Researcher: The target is an HTH hxlR-type domain-containing protein from Bacillales.

Target sequence: MPGALDKGQKCHICSDFHQTIEFIGRKWMGIIIYSLLDGPKRYHELTGMIEGISDRVLTERLNELVKEELVKKSYLDGSLKKVQYELTPSGEALKDVIVSIRKWVEYKNQLEKK

Starting antibody Fv, numbered sequentially along each chain: VH: DVQLQESGPGLVKPSQSLSLTCSVTGYSILYIITVNWIRQFPGNKLEWMGYIWFFRKIKYNPSLKNRVSITRDTSKNQFFLKLNSVTAEDTARYYCTRGATGFKYWGQGTLVTVSA VL: DIVMTQSQKFMSTSVGDRVSITCKASQNIIDSIAWYQQKPGQSPKLLIYSGDTRFTGVPDRFTGSGSGTDFTLTINNMKSEDLADYFCQQYRNKPYTFGAGTKLELK

Predicted starting complex, target first:
């Protein structure tokens, strides 16, 4: 039975959970993941879709998503100018999390309006 | 397996409003980034009417401003188009589409005729 | 608004031919262009997006090329089922705009 607690007041699941929530909760992360749900996109397509994000921030967020293997960066036709981004299987799996957050926000907003 | 289906009145009188429904089956609209309304006039000209983006506000074609509204109801899994003060020039086949970088999925379209 | 110009309204072709349909944007759209095929009585169907990316299920005889303002849809080894209207569309800036279309006809 794996449920026996050692003296551990450490919670491995809590650490992973906190790291995940903090990562997903950074501005633009959920929106970028969501914008890739319908397939690969070029960098400038993302800037056109996600109004209000600066190039610097989008680049930072994409690099972080690639580092975490939630997004795959690909070069098309051997050209460094033709870059596309797409969700990995890991990134795809986050879609339900992003959608659940959206559902909760809509629910909360409806309660505040009565 | 994602399907979009437009429905609404086929005939609308001038100066009235047309109201169309886009029903989505096989997929929750909570996972759809954008839905667009497109119309096709006699003679085949296509016009983008506007879209609703999941995280951002609605955008309308300026040529239609003040006459068009796009809304959604997630509980019904539907999107809506309302076009006010129609004239014969609004006679067209109306489509709802899904996609932001190319309209990847189209409904079959519904013909709306504006005539006295 | 960005104007999309398809200078050829009609093109005569034969089965087996290589057909090139052109589209010119009034402003630089990088590669934010889509191409659609529409057969009589049907909805438009997406062929190409992002300038040169084929949509799922589109035969490889359809290719897109160009960047900036000048774009081409090429059909290699034209088949009778490819007789249709073809539209270009930009999605770089709102409002999104379409070309007037090019109809392929048999010679």
């Amino acid at each position: 039975m794996p449920g026996a607690l050692d003296k551990g007041q450490k919670c491995h699941i809590c650490s992973d959970f906190h790291q995940t929530i903090e990562f997903i909760g950074r501005k633009w992360m959920g929106i970028i993941i969501y914008s890739l749900l319908d397939g690969p996109k070029r960098y400038h397509e993302l800037t056109g879709m996600i109004e209000g994000i600066s190039d610097r921030v989008l680049t930072e967020r994409l690099n972080e998503l690639v580092k975490e293997e939630l997004v795959k960066k690909s070069y098309l036709d051997g050209s460094l100018k033709k870059v596309q981004y797409e969700l990995t299987p890991s990134g795809e799996a986050l879609k339900d999390v992003i959608v659940s957050i959206r559902k909760w926000v809509e629910y909360k907003n409806q309660l505040e309006k009565k | 397996d994602v399907q979009l289906q437009e429905s609404g009145p086929g005939l609308v009188k001038p100066s009235q409003s047309l109201s169309l429904t886009c029903s989505v089956t096989g997929y929750s609209i909570l996972y759809i980034i954008t839905v667009n309304w497109i119309r096709q006039f006699p003679g085949n000209k296509l016009e983008w009417m506007g879209y609703i983006w999941f995280f951002r506000k609605i955008k309308y074609n300026p040529s239609l401003k003040n006459r068009v509204s796009i809304t959604r109801d997630t509980s019904k899994n539907q999107f809506f188009l309302k076009l006010n003060s129609v004239t014969a020039e609004d006679t067209a086949r109306y489509y709802c589409t899904r996609g932001a970088t190319g309209f990847k999925y189209w409904g079959q379209g519904t013909l709306v005729t504006v005539s006295a | 608004d960005i104007v999309m110009t398809q200078s050829q309204k009609f093109m005569s072709t034969s089965v087996g031919d290589r057909v090139s349909i052109t589209c010119k944007a009034s402003q630089n759209i990088i590669d934010s262009i889509a191409w659609y095929q529409q057969k009589p009585g049907q909805s438009p169907k997406l062929l190409i997006y992002s300038g040169d990316t084929r949509f799922t299920g589109v035969p490889d005889r359809f290719t897109g090329s160009g960047s900036g303002t000048d774009f081409t849809l090429t059909i290699n080894n034209m088949k009778s089922e490819d007789l249709a209207d073809y539209f270009c569309q930009q999605y770089r800036n709102k409002p999104y705009t379409f070309g007037a279309g090019t109809k392929l006809e048999l010679k």

Modeller: All structures and binding effects here are computed predictions, not experimental findings.

Researcher: The first candidate combines heavy p.Ile33Val, light p.Ser32Asp and light p.Tyr49Met. Heavy Ile33, in CDR-H1, rests against target Tyr34, Ser35 and Asp38. Light Ser32 grazes target His44 and Glu45, and light Tyr49 grazes target Pro40. How does it fare?

Modeller: It underperforms in silico. Heavy Val33 trades target Ser35 for Met49, and light Met49 has no stable contact. Light Asp32 gains a salt bridge to target Arg42 and a hydrogen bond to His44, but sits near the like-charged Glu45. Repulsion may contribute, as may packing lost elsewhere, though no single edit can be blamed.

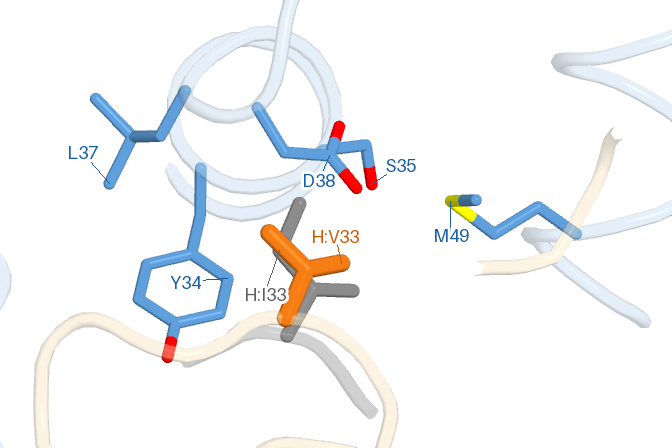
Heavy p.Ile33Val near target Tyr34, Ser35, Asp38 and Met49, with the old side chain gray, the new one orange and target residues blue. The close-ups each come from a single predicted structure, whose polar contacts are dashed; the text follows the consensus of the predictions, so the two can differ.

Researcher: What about heavy p.Phe54Trp and p.Phe55Val with light p.Lys94Asn? The CDR-H2 phenylalanines touch target Tyr34 and Ile31, respectively. The lysine bonds to target Glu51 and the Gly48 backbone.

Modeller: Predicted binding is essentially unchanged. Heavy Trp54 covers both target Ile31 and Tyr34, while heavy Val55 and light Asn94 lose touch with the target. Gains and losses may cancel.

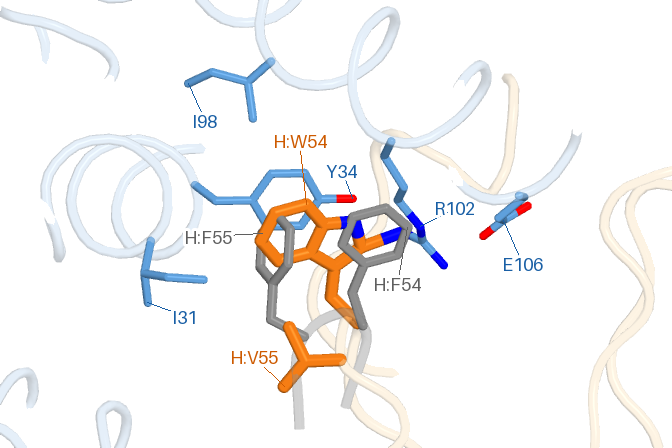
Heavy p.Phe54Trp and p.Phe55Val near target Ile31, Tyr34 and Arg102.

Researcher: Light Tyr91, in CDR-L3, lies against target Glu45 and hydrogen-bonds to it. What does p.Tyr91His do?

Modeller: It is predicted to be severely damaging. No reliable pose emerges, so I cannot describe new contacts. Histidine is shorter, and plausibly cannot reproduce the reach of the hydroxyl and the packing of the ring.

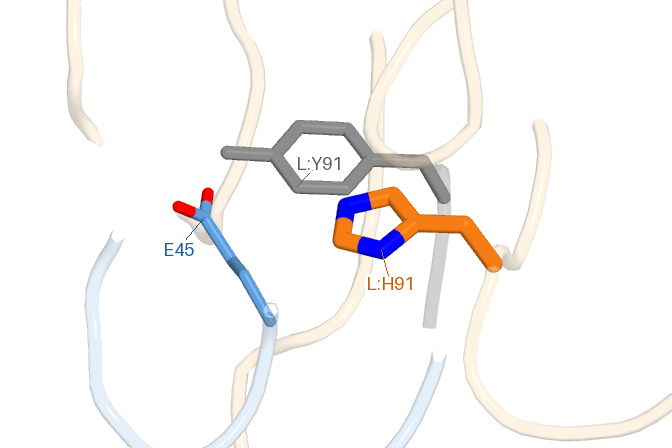
Light p.Tyr91His with target Glu45.

Researcher: And heavy p.Phe54Tyr, where the phenylalanine leans on target Tyr34?

Modeller: That scores above the starting design and becomes the template. The ring keeps its contact with target Tyr34, and a backbone hydrogen bond to target Arg102 appears. That bond may help, but it does not show that the added hydroxyl is responsible.

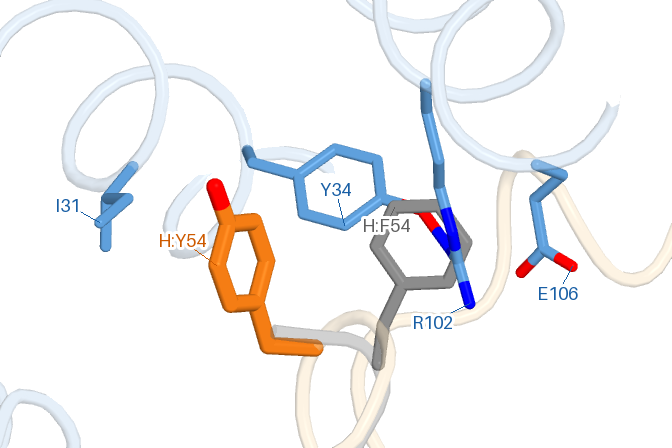
Heavy p.Phe54Tyr among target Ile31, Tyr34, Arg102 and Glu106.

Researcher: In this template, heavy Phe55 lies against target Arg102 and Glu106. How does p.Phe55Leu compare?

Modeller: It is predicted to be tolerated, with no clear gain, so the template stays. Leucine only brushes target Val105, while the light chain picks up contacts with target Arg42. The aromatic ring seems dispensable here.

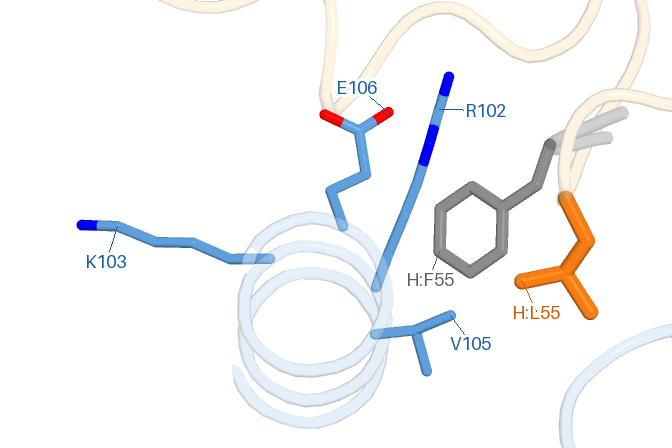
Heavy p.Phe55Leu near target Arg102, Val105 and Glu106.

Researcher: Next is heavy p.Leu30Trp in CDR-H1. The leucine touches target Val99 and Lys103, with backbone hydrogen bonds to target Tyr34 and Arg102.

Modeller: Predicted binding is improved, and this becomes the template. Tryptophan keeps the bond to target Tyr34, loses the one to Arg102, and spreads across Val99, Arg102, Lys103 and Glu106. Long charged side chains have nonpolar stems, so a broad ring probably covers this helical face better.

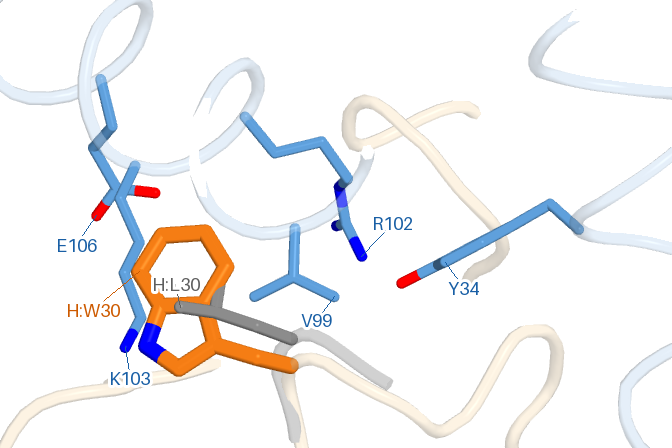
Heavy p.Leu30Trp against target Tyr34, Val99, Arg102, Lys103 and Glu106.

Researcher: That tryptophan lies over target Arg102 and Lys103, both positive. What happens with heavy p.Trp30Asp?

Modeller: It is inferior by the score. Aspartate forms salt bridges to both, but gives up packing against target Arg102 and Glu106, and light-chain bonds to target Arg42 disappear. Exposed ion pairs compete with water, and these apparently do not repay the lost coverage.

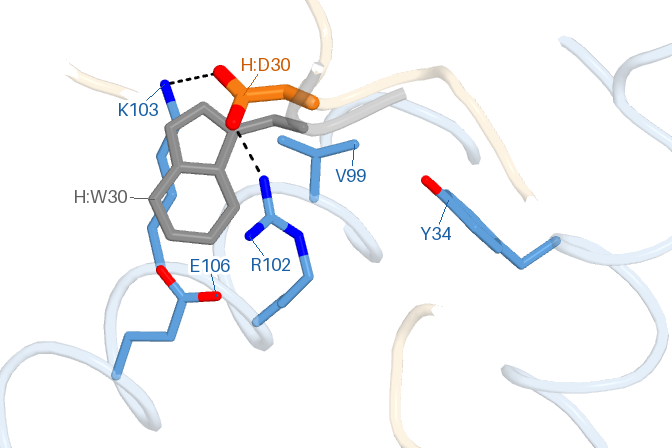
Heavy p.Trp30Asp near target Val99, Arg102, Lys103 and Glu106.

Researcher: Heavy Ile33 now contacts target Tyr34 and Ser35. What does p.Ile33Leu give?

Modeller: The candidate scores below the template. Leucine keeps both contacts and adds target Met49, while heavy Lys104 loses its hydrogen bond to the target Asp38 backbone. The contacts give no clear explanation, though isoleucine's particular shape may fit this spot better.

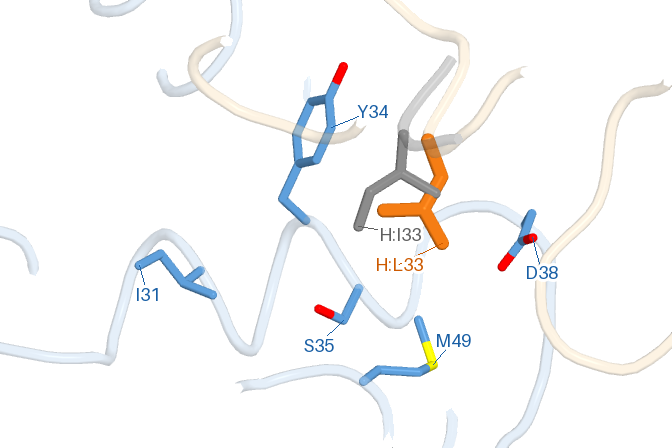
Heavy p.Ile33Leu near target Tyr34, Ser35, Asp38 and Met49.

Researcher: How about heavy p.Phe55Trp? At this point the phenylalanine only skims target Arg102.

Modeller: Predicted binding is about the same, and the edit is not kept. Tryptophan hydrogen-bonds to target Tyr34 and lies against both it and Arg102. With smaller and larger residues faring alike, this position seems to contribute little.

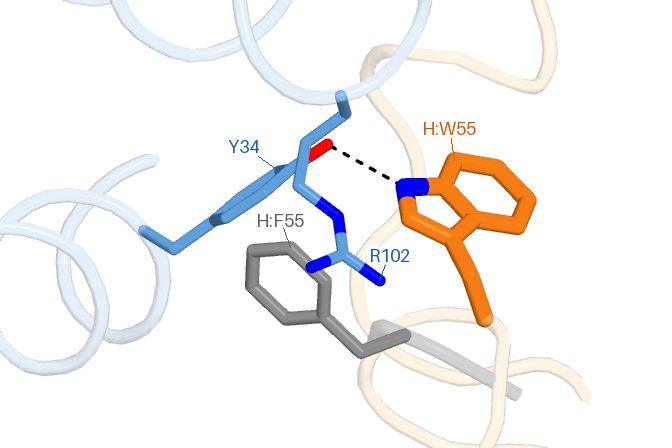
Heavy p.Phe55Trp beside target Tyr34 and Arg102.

Researcher: In CDR-H3, heavy Lys104 hydrogen-bonds to the backbone of target Asp38. What follows from p.Lys104Arg?

Modeller: The edit is predicted to be tolerated, without displacing the template. Arginine keeps the bond but comes close to the positive target Lys41, and light-chain bonds to target Arg42 drop out. Either basic residue can apparently serve as the donor.

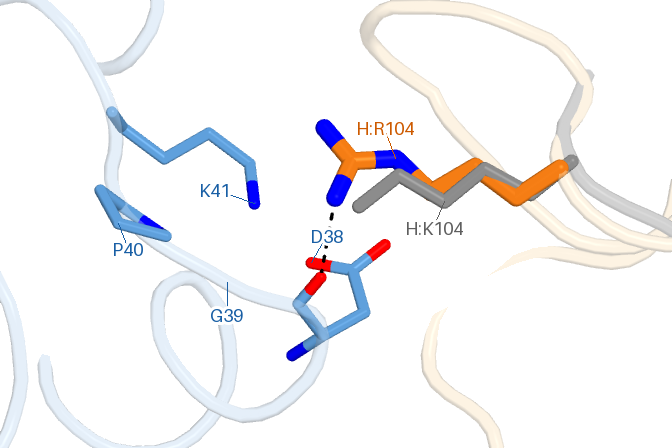
Heavy p.Lys104Arg near target Asp38 and Lys41.

Researcher: Then comes heavy p.Tyr31Leu. This CDR-H1 tyrosine sits against target Lys95, Asp96 and Val99, with a hydrogen bond to Asp96.

Modeller: Predicted binding is reduced. Leucine still touches target Lys95 and Val99 but loses Asp96 altogether. The site probably favors a side chain that offers both a packing surface and a donor for the carboxylate.

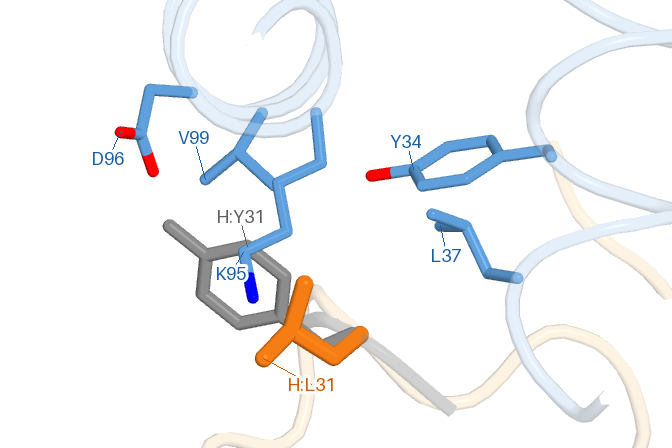
Heavy p.Tyr31Leu near target Lys95, Asp96 and Val99.

Researcher: Heavy Gly99, in CDR-H3, makes only glancing contact with target Asp38. What is the effect of p.Gly99Ala?

Modeller: It underperforms the template in silico. Alanine's contact is just as faint, so the direct interaction explains little. Contacts shift elsewhere, including loss of the salt bridge between light Asp52 and target Arg42. Glycine may allow a loop shape that even a methyl group disturbs.

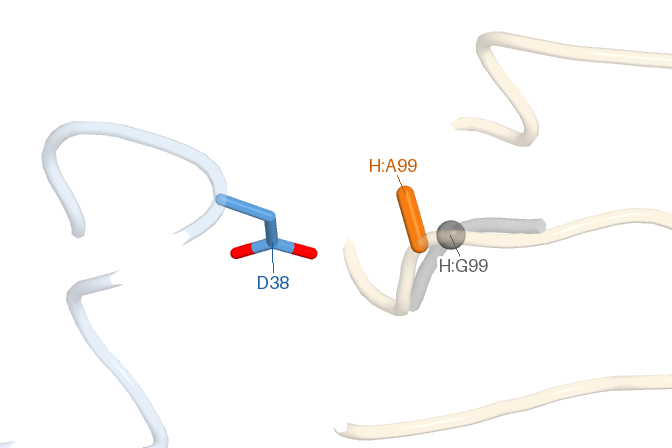
Heavy p.Gly99Ala beside target Asp38.

Researcher: Consider heavy p.Ile33Ala, p.Tyr51Met and p.Gly99Asn together. The isoleucine touches target Tyr34 and Ser35, the CDR-H2 tyrosine grazes target Glu51, and the glycine grazes target Asp38.

Modeller: This candidate is inferior by the score. Heavy Asn99 hydrogen-bonds to the side chain and backbone of target Asp38, but heavy Ala33 retains only target Tyr34, and heavy Met51 has no lasting contact. The result fits the earlier losses at heavy positions 33 and 99, although the effects cannot be separated.

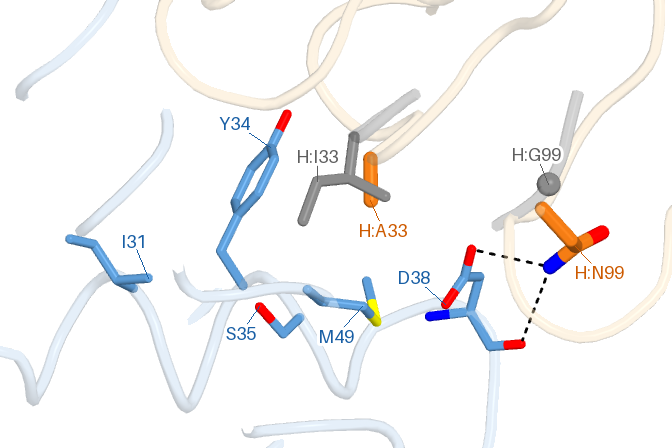
Heavy p.Ile33Ala and p.Gly99Asn near target Tyr34, Ser35 and Asp38.

Researcher: Light Asp31, in CDR-L1, has a salt bridge to target Arg42 and a hydrogen bond to His44, and lies near the like-charged Glu45. What does p.Asp31Asn do?

Modeller: It is predicted to be damaging. Asparagine loses both bonds and merely brushes target Arg42. Since the two side chains are similar in size, the negative charge is probably worth more than any repulsion from target Glu45 costs.

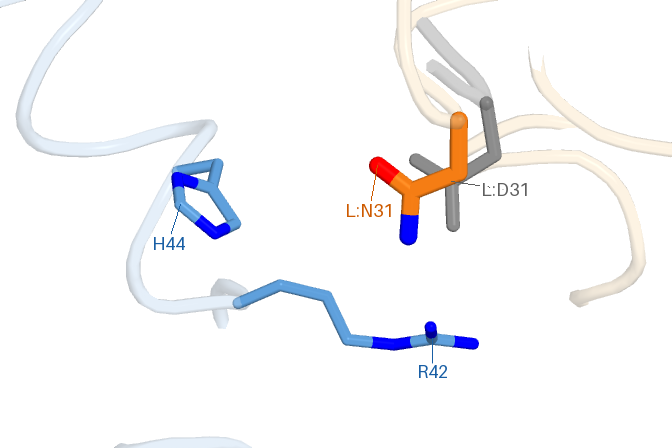
Light p.Asp31Asn near target Arg42 and His44.

Researcher: Heavy Tyr54 currently rests on target Ile31 and Tyr34. How does p.Tyr54Asn score?

Modeller: Roughly level with the template, which stays. Asparagine loses target Ile31 but keeps Tyr34, and hydrogen-bonds to target Arg102 through both backbone and side chain. Polar contacts may offset the lost packing, so a ring does not appear essential.

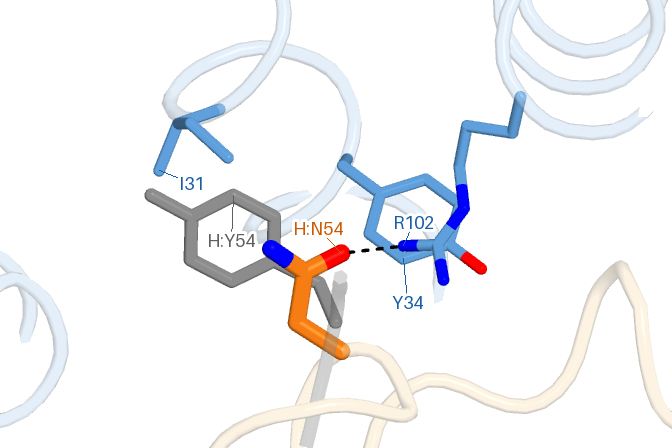
Heavy p.Tyr54Asn near target Ile31, Tyr34 and Arg102.

Researcher: What about heavy p.Tyr54Met, p.Phe55Leu and p.Arg56Met, all in CDR-H2? The tyrosine touches target Ile31 and Tyr34, the phenylalanine skims target Arg102, and the arginine has no persistent contact.

Modeller: The combination is superior by the score and becomes the template. Heavy Met54 keeps both packing partners and makes a backbone hydrogen bond to target Arg102. Heavy Leu55 only skims that arginine, while heavy Met56 settles against it. Heavy Lys104 also gains a salt bridge to target Asp38. Replacing a positive charge near target Arg102 with a nonpolar chain may help. The leucine edit was neutral in an earlier template, but neither methionine is tested alone.

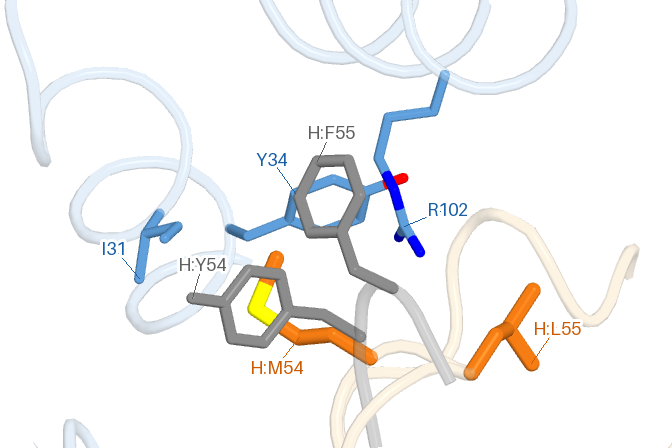
Heavy p.Tyr54Met and p.Phe55Leu near target Ile31, Tyr34 and Arg102.

Researcher: Now take heavy p.Trp30Glu, p.Ile33Val and p.Met56Gly. The tryptophan covers target Val99, Arg102, Lys103 and Glu106. The isoleucine touches target Tyr34, Ser35, Leu37 and Asp38, and the methionine touches target Arg102.

Modeller: Predicted binding is sharply reduced. Heavy Glu30 forms a salt bridge to target Lys103 but stops covering Arg102 and Glu106. Heavy Val33 loses target Ser35 and Leu37, and heavy Gly56 has no stable contact. Thinner packing across these sites is the likely cause, though each edit's share is unknown.

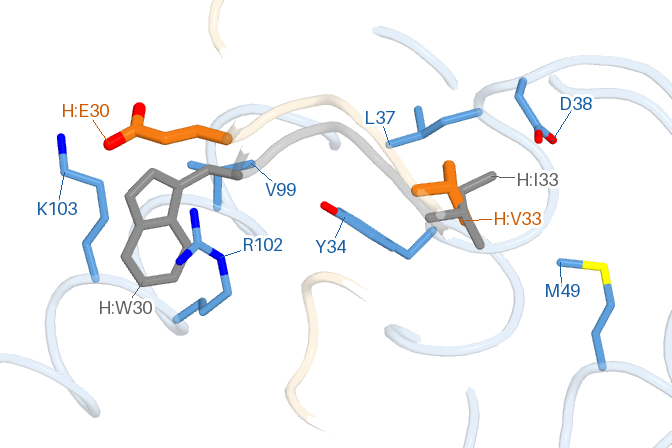
Heavy p.Trp30Glu and p.Ile33Val near target Tyr34, Leu37, Asp38, Arg102 and Lys103.

Researcher: Heavy Lys57, in CDR-H2, forms a salt bridge with target Glu51. What happens with p.Lys57His?

Modeller: Predicted binding is effectively unchanged, and the lysine stays. Histidine makes no lasting contact, and the links from heavy Met56 to target Arg102 and from heavy Lys104 to the target Asp38 carboxylate also lapse. The bridge may be expendable because heavy Lys59 pairs with target Glu51 too.

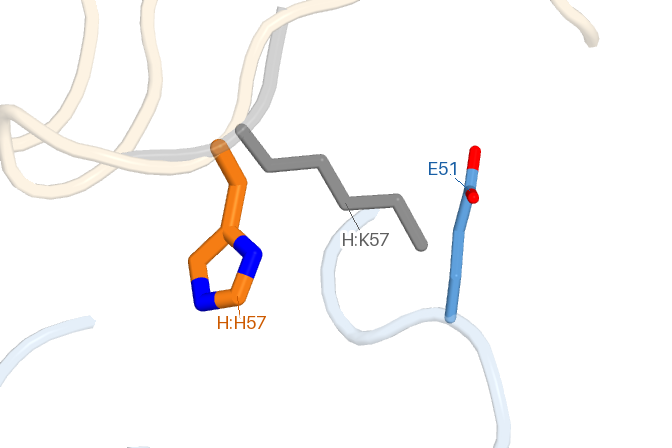
Heavy p.Lys57His with target Glu51.

Researcher: Which design is best overall?

Modeller: The template carrying heavy p.Leu30Trp, p.Phe54Met, p.Phe55Leu and p.Arg56Met relative to the start, with the light chain unaltered. It scores far above the starting design, and its interface is predicted with confidence.

Final sequence: VH: DVQLQESGPGLVKPSQSLSLTCSVTGYSIWYIITVNWIRQFPGNKLEWMGYIWMLMKIKYNPSLKNRVSITRDTSKNQFFLKLNSVTAEDTARYYCTRGATGFKYWGQGTLVTVSA VL: DIVMTQSQKFMSTSVGDRVSITCKASQNIIDSIAWYQQKPGQSPKLLIYSGDTRFTGVPDRFTGSGSGTDFTLTINNMKSEDLADYFCQQYRNKPYTFGAGTKLELK

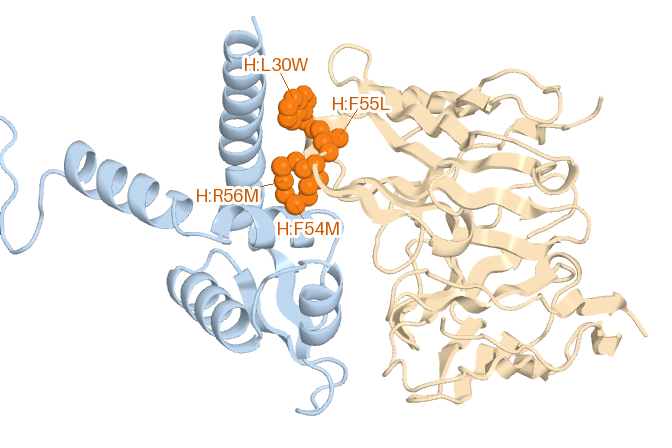
The whole final complex, with the target pale blue, the binder pale orange and side chains that differ from the start as orange spheres.

Researcher: So what does this target want from a binder?

Modeller: On the helical face, the predictions favor shaped packing. Heavy position 30 does best with a broad aromatic over target Val99, Arg102, Lys103 and Glu106. Heavy Tyr31 supplies a ring and a donor for target Asp96, and heavy Ile33 fits against target Tyr34 and Ser35. Heavy position 54 accepts varied side chains that touch target Tyr34, and the best design pairs methionine there with heavy Met56 against target Arg102.

On the light chain, they favor specific polar partners: an acid at position 31 for target Arg42 and His44, and tyrosine at position 91 for target Glu45. Heavy position 55 is permissive, heavy 57 tolerates histidine, and heavy 104 takes lysine or arginine.

The predictions argue against trading heavy Trp30 for an acid, reshaping heavy Ile33, adding a side chain at heavy Gly99, neutralizing light Asp31 or replacing either of those tyrosines with a shorter residue. An extra salt bridge or hydrogen bond is not, by itself, a sign of better predicted binding.